Interviewer: The target is Mini-ribonuclease 3 from an unclassified Lachnospiraceae bacterium: MEESRLRTYSPQTLAFLGDAVYSMHIRDYVVRTANCAAHKLHSKTIRYVSAKAQAQAIDAMREQLTEEEEDIFRRGMNTKTANSAKNASLEDYHKATGFEALVGWLHLKGEDERIVELVEKAIEINGKI

The starting binder is a nanobody: QVQLQESGGGLVQAGGSLRLSCAASGSISSIKLMGWYRQAPGKEREFVAGISSGGMLFYADSVKGRFTISRDNDTVYLQMNSLKPEDTAVYYCAAGEGILWNAAEEYGYWGQGTQVTVSS

Predicted starting complex, target first:
């Protein structure tokens, strides 16, 4: 995607996309690692995709973000959300939104290798299965 | 072809420090991940630490907070602090074109190894 068009997307739009992109990578990891019954796959996936899990992941990798990545994360973290995560702290929810905005932004840039680096770090932080 | 040369191993007392170096040369532009593995006698080779081309850092749980991986140009360093007898092993530098940090089969290039011995 061209840089000028990429700049037109809101942080909320980027997080909307990043939620799906990140979930896909996590589900790919879970299936490859623990080929088991579907209800167990869902519970294993939640370990990584919950707001708390994503907040912990981004906290651990934040110093390894580029300046551009940090800016996108911060913009996403500062969005007002329609909040649907009853069990997440507001801080965790904002961090998760920032992380998903970053993933969505990287996806639209075609930075697939960088997304895999972030996913691998998140798996390290949240614990391998 | 990529060549890896480790240095900095040796004998140290428990609680001490060592700094390992790994100099990479050859066709290094395709390398996406560099890191350290170790192998104690009678054990399988295990991941210690890695650094991606994008600067993402990875550590085994057993070394978090004690070891620090870093990179300067084509040289990767492992600063090992608060060493324990359990850290005694041959330490191998490894490099790969993939980004799966803890899968030894993803590393196509290996150094000769450097011995680290931690006495109690």
């Amino acid at each position: 995607m061209e840089e000028s068009r990429l700049r037109t997307y809101s942080p909320q739009t980027l997080a909307f996309l990043g939620d799906a992109v990140y979930s896909m990578h996590i589900r790919d990891y879970v299936v490859r690692t623990a080929n088991c019954a579907a209800h167990k796959l869902h519970s294993k996936t939640i370990r990584y995709v919950s707001a708390k899990a994503q907040a912990q992941a981004i906290d651990a990798m934040r110093e390894q973000l580029t300046e551009e990545e940090e800016d996108i994360f911060r913009r996403g973290m500062n969005t007002k959300t329609a909040n649907s995560a009853k069990n997440a702290s507001l801080e965790d929810y904002h961090k998760a939104t920032g992380f998903e905005a970053l993933v969505g932004w990287l996806h639209l840039k075609g930075e697939d290798e960088r997304i895999v680096e972030l996913v691998e770090k998140a798996i390290e932080i949240n614990g391998k299965i | 072809q990529v060549q890896l040369q480790e240095s900095g191993g040796g004998l140290v007392q428990a609680g001490g420090s060592l700094r390992l170096s790994c100099a990479a040369s050859g066709s290094i532009s395709s390398i996406k991940l560099m890191g350290w593995y170790r192998q104690a006698p009678g054990k399988e080779r295990e991941f210690v630490a890695g650094i991606s081309s994008g600067g993402m850092l990875f550590y085994a749980d057993s070394v978090k907070g004690r070891f620090t991986i870093s990179r300067d140009n084509d040289t990767v360093y492992l600063q090992m602090n608060s060493l324990k007898p359990e850290d005694t092993a041959v330490y191998y530098c490894a490099a790969g074109e993939g980004i799966l940090w803890n899968a030894a089969e993803e590393y196509g290039y290996w150094g000769q190894g450097t011995q680290v011995t931690v006495s109690s």

Where do they meet?

Designer: On a mostly helical, glutamate-rich surface. With each chain numbered sequentially, the binder's K32 forms a salt bridge with target E113. CDR2 lies along the target's M61, Q64 and R114 to E124, while CDR3 reaches its V116, E120, E124 and K128. All structures and binding effects here are model predictions, not experimental findings.

Interviewer: What does F58L do?

Designer: It ranks far worse, so the starting design remains the parent. The binder's F58, in CDR2, rests against target E120, K121 and E124, and with leucine no reliable complex is predicted. The broad ring probably covers those side chains' carbon stems better than leucine can.

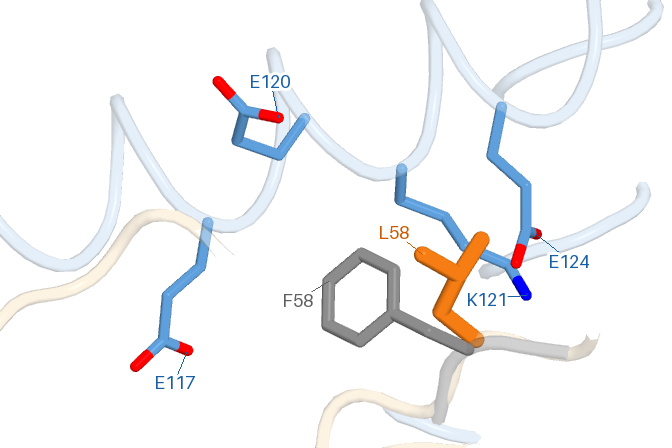
F58L overlaid on the parent's pose near target E117, E120, K121 and E124, with the old side chain gray, the new one orange and target residues blue. Dashes in these pictures mark polar contacts in a single prediction; only those that persist from model to model count as bonds in the text.

Interviewer: And G55N+L100Y+N102G?

Designer: Predicted affinity increases, and this mutant becomes the parent. In CDR3, L100 only grazes target E120, whereas tyrosine lies against both V116 and E120. Glycine at 102 gives up asparagine's hydrogen bond to target K128, and CDR2 position 55 just brushes target Q64 either way. The tyrosine's extra coverage may help, but the changes cannot be credited separately.

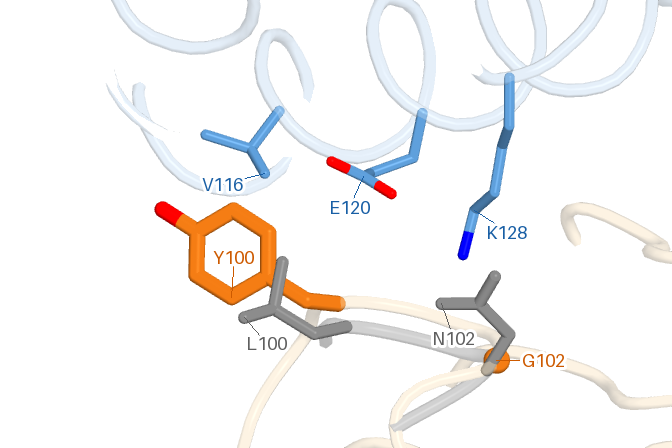
L100Y and N102G with target V116, E120 and K128.

Interviewer: How does W101H fare?

Designer: It ranks better and is carried forward. This CDR3 tryptophan hydrogen-bonds to the backbone of target E120 and touches E120, E124 and K128. Histidine confines itself to E120, still with a hydrogen bond. A compact polar ring may suit these charged surroundings, though the contacts alone don't explain the gain.

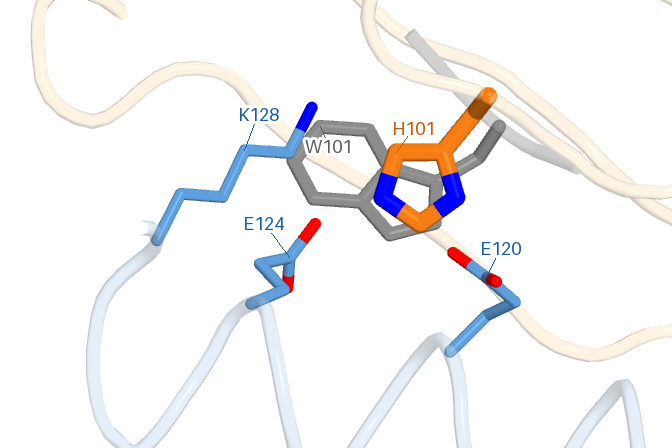
W101H with target E120, E124 and K128.

Interviewer: What about S53N+E106K?

Designer: Predicted affinity increases, making this the new parent. CDR2 position 53 hardly meets target E117 before or after. In CDR3, E106 has no lasting contact, and lysine lands near the target's similarly charged K128. That doesn't explain an improvement, although a more positive binder might suit this acidic site overall.

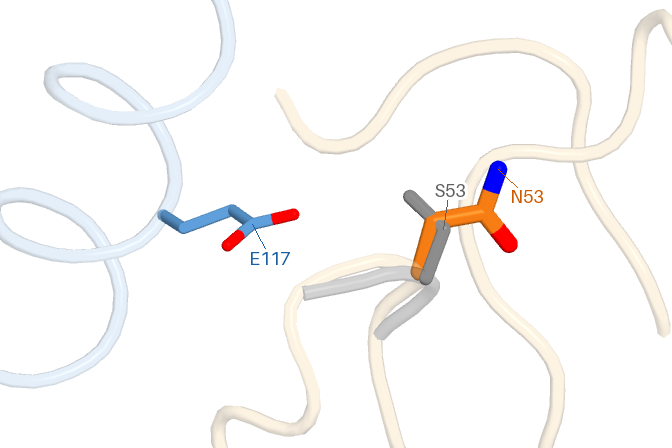
S53N with target E117.

Interviewer: What happens with K32R+G54N+M56Q?

Designer: The mutant ranks far worse, with no dependable binding mode. In the parent, CDR1's K32 pairs with target E113, G54's backbone hydrogen-bonds to target R114 and E117, and M56 nestles among target M61, Q64, E117 and K121. Arginine keeps the charge, but asparagine could crowd the glycine's close approach, and glutamine makes a hydrophobic contact polar. Any of them could be responsible.

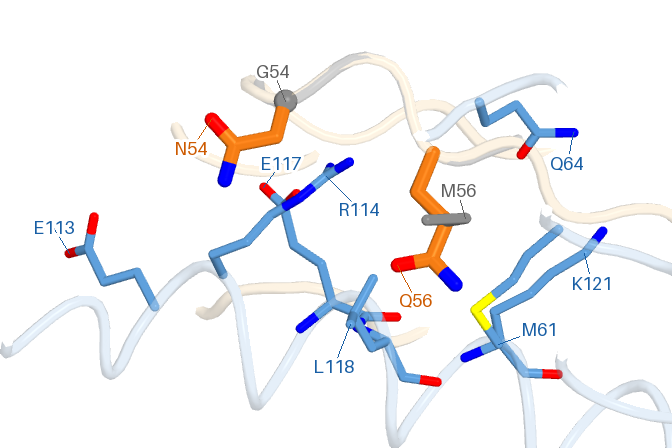
M56Q and G54N on the parent's pose, with target M61, Q64, E113, R114, E117, L118 and K121.

Interviewer: And K32H+H101F?

Designer: Predicted affinity decreases sharply. Histidine at 32 hydrogen-bonds to target E113, but the salt bridge goes. In the current parent, H101 sits against target Y29, E120 and I123, with a backbone hydrogen bond to E120. Phenylalanine keeps those neighbors and loses that bond. The binder's I99 gains contact with E113, yet the polar losses plausibly count for more.

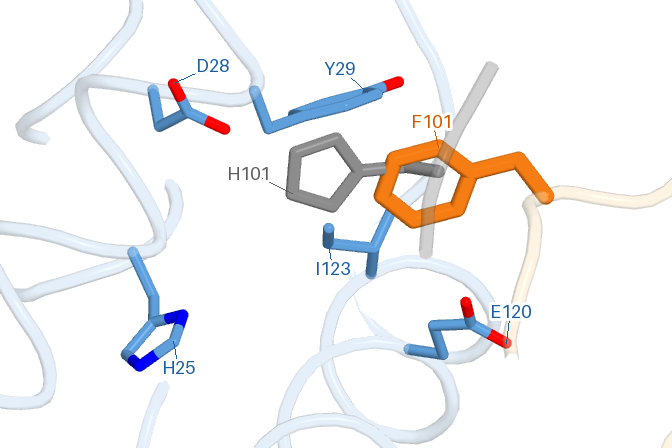
H101F with target H25, D28, Y29, E120 and I123.

Interviewer: How does N53Q+F58Y compare?

Designer: It ranks far worse, and its placement on the target is uncertain. The binder's N53 only skims target E117, so it has little contact to lose. F58 covers target E120, K121 and E124, which makes the added hydroxyl the likelier suspect, though this pair cannot settle that.

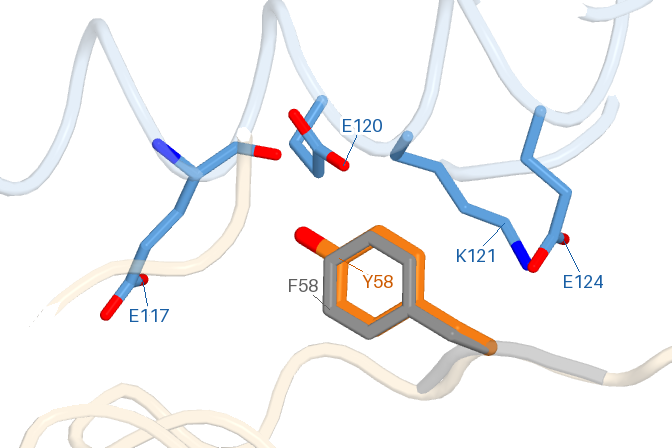
F58Y on the parent's pose, with target E117, E120, K121 and E124.

Interviewer: What comes of N53R+N55Y?

Designer: A large decrease in predicted affinity, without a credible docked structure. These CDR2 asparagines scarcely reach target E117 and Q64, respectively, so lost contacts don't account for it. They flank the binder's G54, and bulkier residues might disturb that turn.

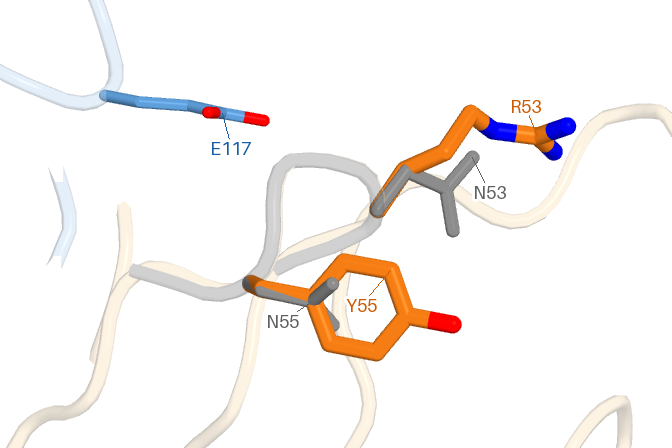
N55Y and N53R on the parent's pose, with target E117.

Interviewer: What about K32Y+S52D+K106Q?

Designer: This ranks far worse too, with no trustworthy complex. Tyrosine cannot make K32's salt bridge to target E113. CDR2's S52 hydrogen-bonds to target E117, so aspartate would set one negative charge against another. Glutamine removes the positive charge near target K128. Together they make the binder more negative, which probably suits this site poorly.

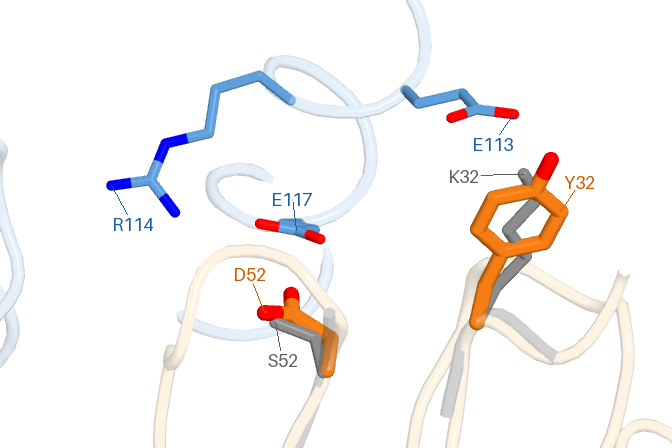
K32Y and S52D on the parent's pose, with target E113, R114 and E117.

Interviewer: And M56I+L57P+I99L?

Designer: Predicted affinity decreases steeply, leaving the binding mode unresolved. The binder's L57 hydrogen-bonds through its backbone to target Q64 and K121, and proline lacks an amide hydrogen and constrains the chain. The other changes reshape hydrophobic contacts: M56's around target M61, and CDR3 residue I99's with target V116 and E117. Proline is a plausible culprit, but it isn't isolated.

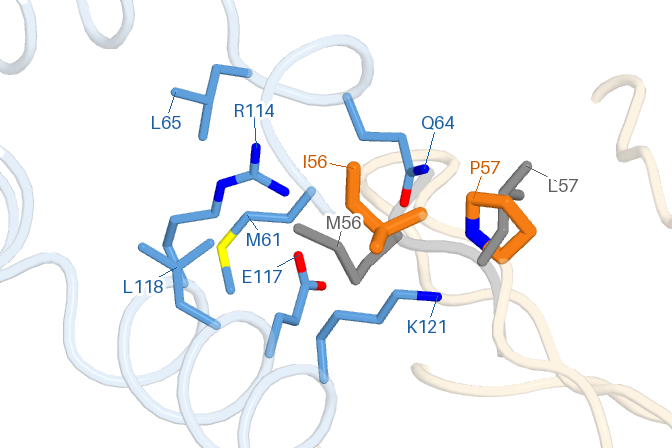
M56I and L57P on the parent's pose, with target M61, Q64, L65, R114, E117, L118 and K121.

Interviewer: What does S52F do?

Designer: It ranks far worse, and no convincing complex emerges. Serine sits against target E117 and hydrogen-bonds to it. Phenylalanine offers no hydroxyl and needs much more room, suggesting that this position calls for a small polar side chain.

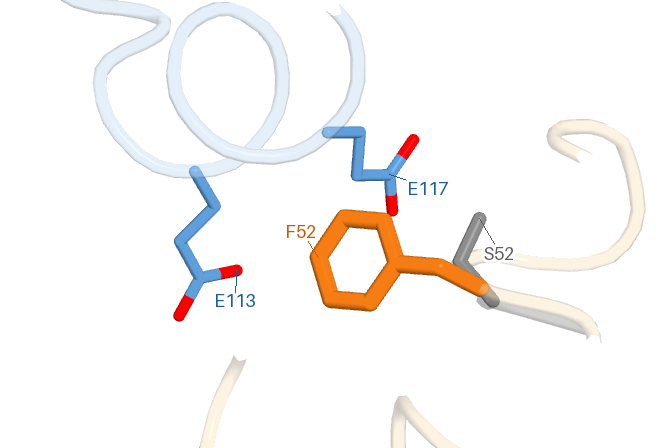
S52F on the parent's pose, with target E113 and E117.

Interviewer: How about F58Y by itself?

Designer: Predicted affinity decreases greatly, again without a reliable structure. So this change is enough to sink the design without N53Q. The hydroxyl may be hard to accommodate where the ring meets target E120, K121 and E124. Taken with leucine's result, that suggests a close fit for phenylalanine.

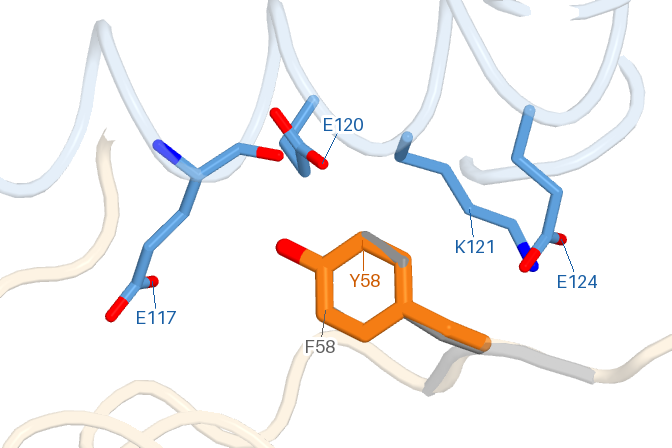
F58Y alone on the parent's pose, with target E117, E120, K121 and E124.

Interviewer: And Y100N+H101Y+K106R?

Designer: It ranks worse, so the parent stays. Position 100, which by now only grazes target E120, does the same as asparagine. Tyrosine at 101 keeps histidine's contacts, hydrogen-bonds to target H25 and touches target V119. The binder's G102 gains a backbone hydrogen bond to E120, and arginine at 106 has no persistent partner. These added contacts leave the decline unexplained.

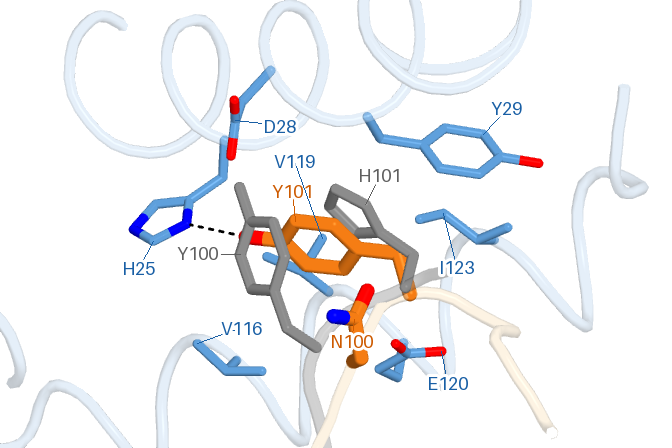
H101Y and Y100N with target H25, D28, Y29, V116, V119, E120 and I123.

Interviewer: What happens with S52E+L57I?

Designer: Predicted affinity decreases heavily, and the binder has no well-defined placement. Glutamate would replace serine's hydrogen bond to target E117 with a longer, repelling side chain. Isoleucine branches close to the backbone that bonds to target Q64 and K121, and might shift it. Charge repulsion is the simpler inference, though both could contribute.

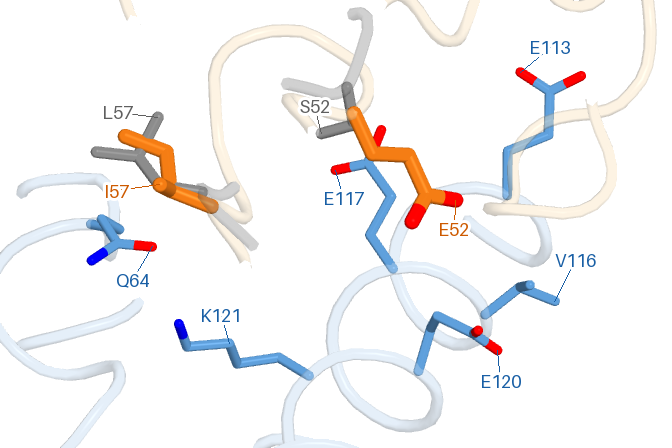
L57I and S52E on the parent's pose, with target Q64, E113, V116, E117, E120 and K121.

Interviewer: And L57P+H101W?

Designer: The mutant ranks far worse, with no dependable complex. Proline again threatens L57's backbone bonds to target Q64 and K121. Tryptophan returns where histidine fits against target Y29, E120 and I123. Earlier designs dock with that tryptophan, so proline seems the likelier cause.

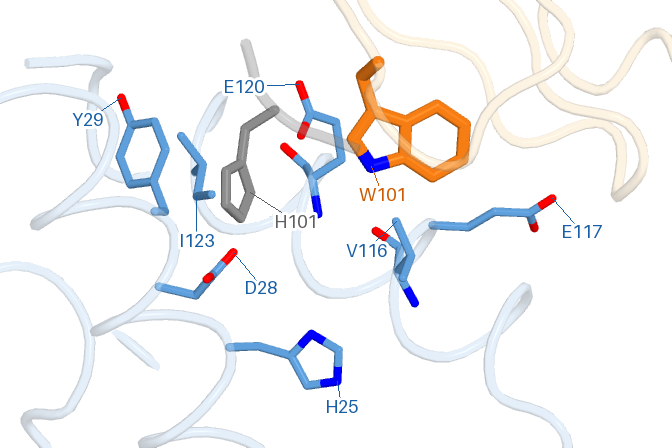
H101W on the parent's pose, with target H25, D28, Y29, V116, E117, E120 and I123.

Interviewer: Which design comes out best?

Designer: The one carrying S53N+G55N+L100Y+W101H+N102G+E106K. It ranks far better than the start, and its interface is predicted with confidence: QVQLQESGGGLVQAGGSLRLSCAASGSISSIKLMGWYRQAPGKEREFVAGISNGNMLFYADSVKGRFTISRDNDTVYLQMNSLKPEDTAVYYCAAGEGIYHGAAEKYGYWGQGTQVTVSS

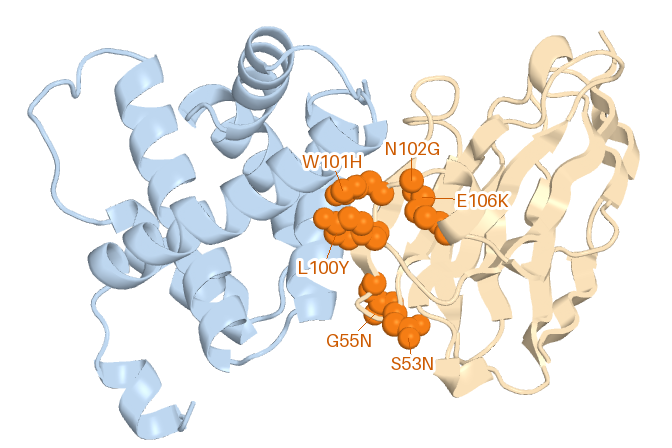
The final complex, target pale blue and binder pale orange, with side chains that differ from the start as orange spheres.

Interviewer: What does this target want from a binder?

Designer: The predictions favor an intact CDR2 contact surface: small, polar S52 at target E117, the plain ring of F58 across target E120, K121 and E124, and backbone hydrogen bonds from G54, L57 and Y59. They also favor histidine over tryptophan at 101, beside target E120. On less direct evidence, from combined changes, they support positive K32 opposite target E113, flexible, hydrophobic M56 near target M61, and I99 against target V116.

They disfavor bulk or negative charge at 52, leucine or tyrosine at 58, and probably proline at 57 or large residues flanking G54. Extra contacts alone don't guarantee higher predicted affinity.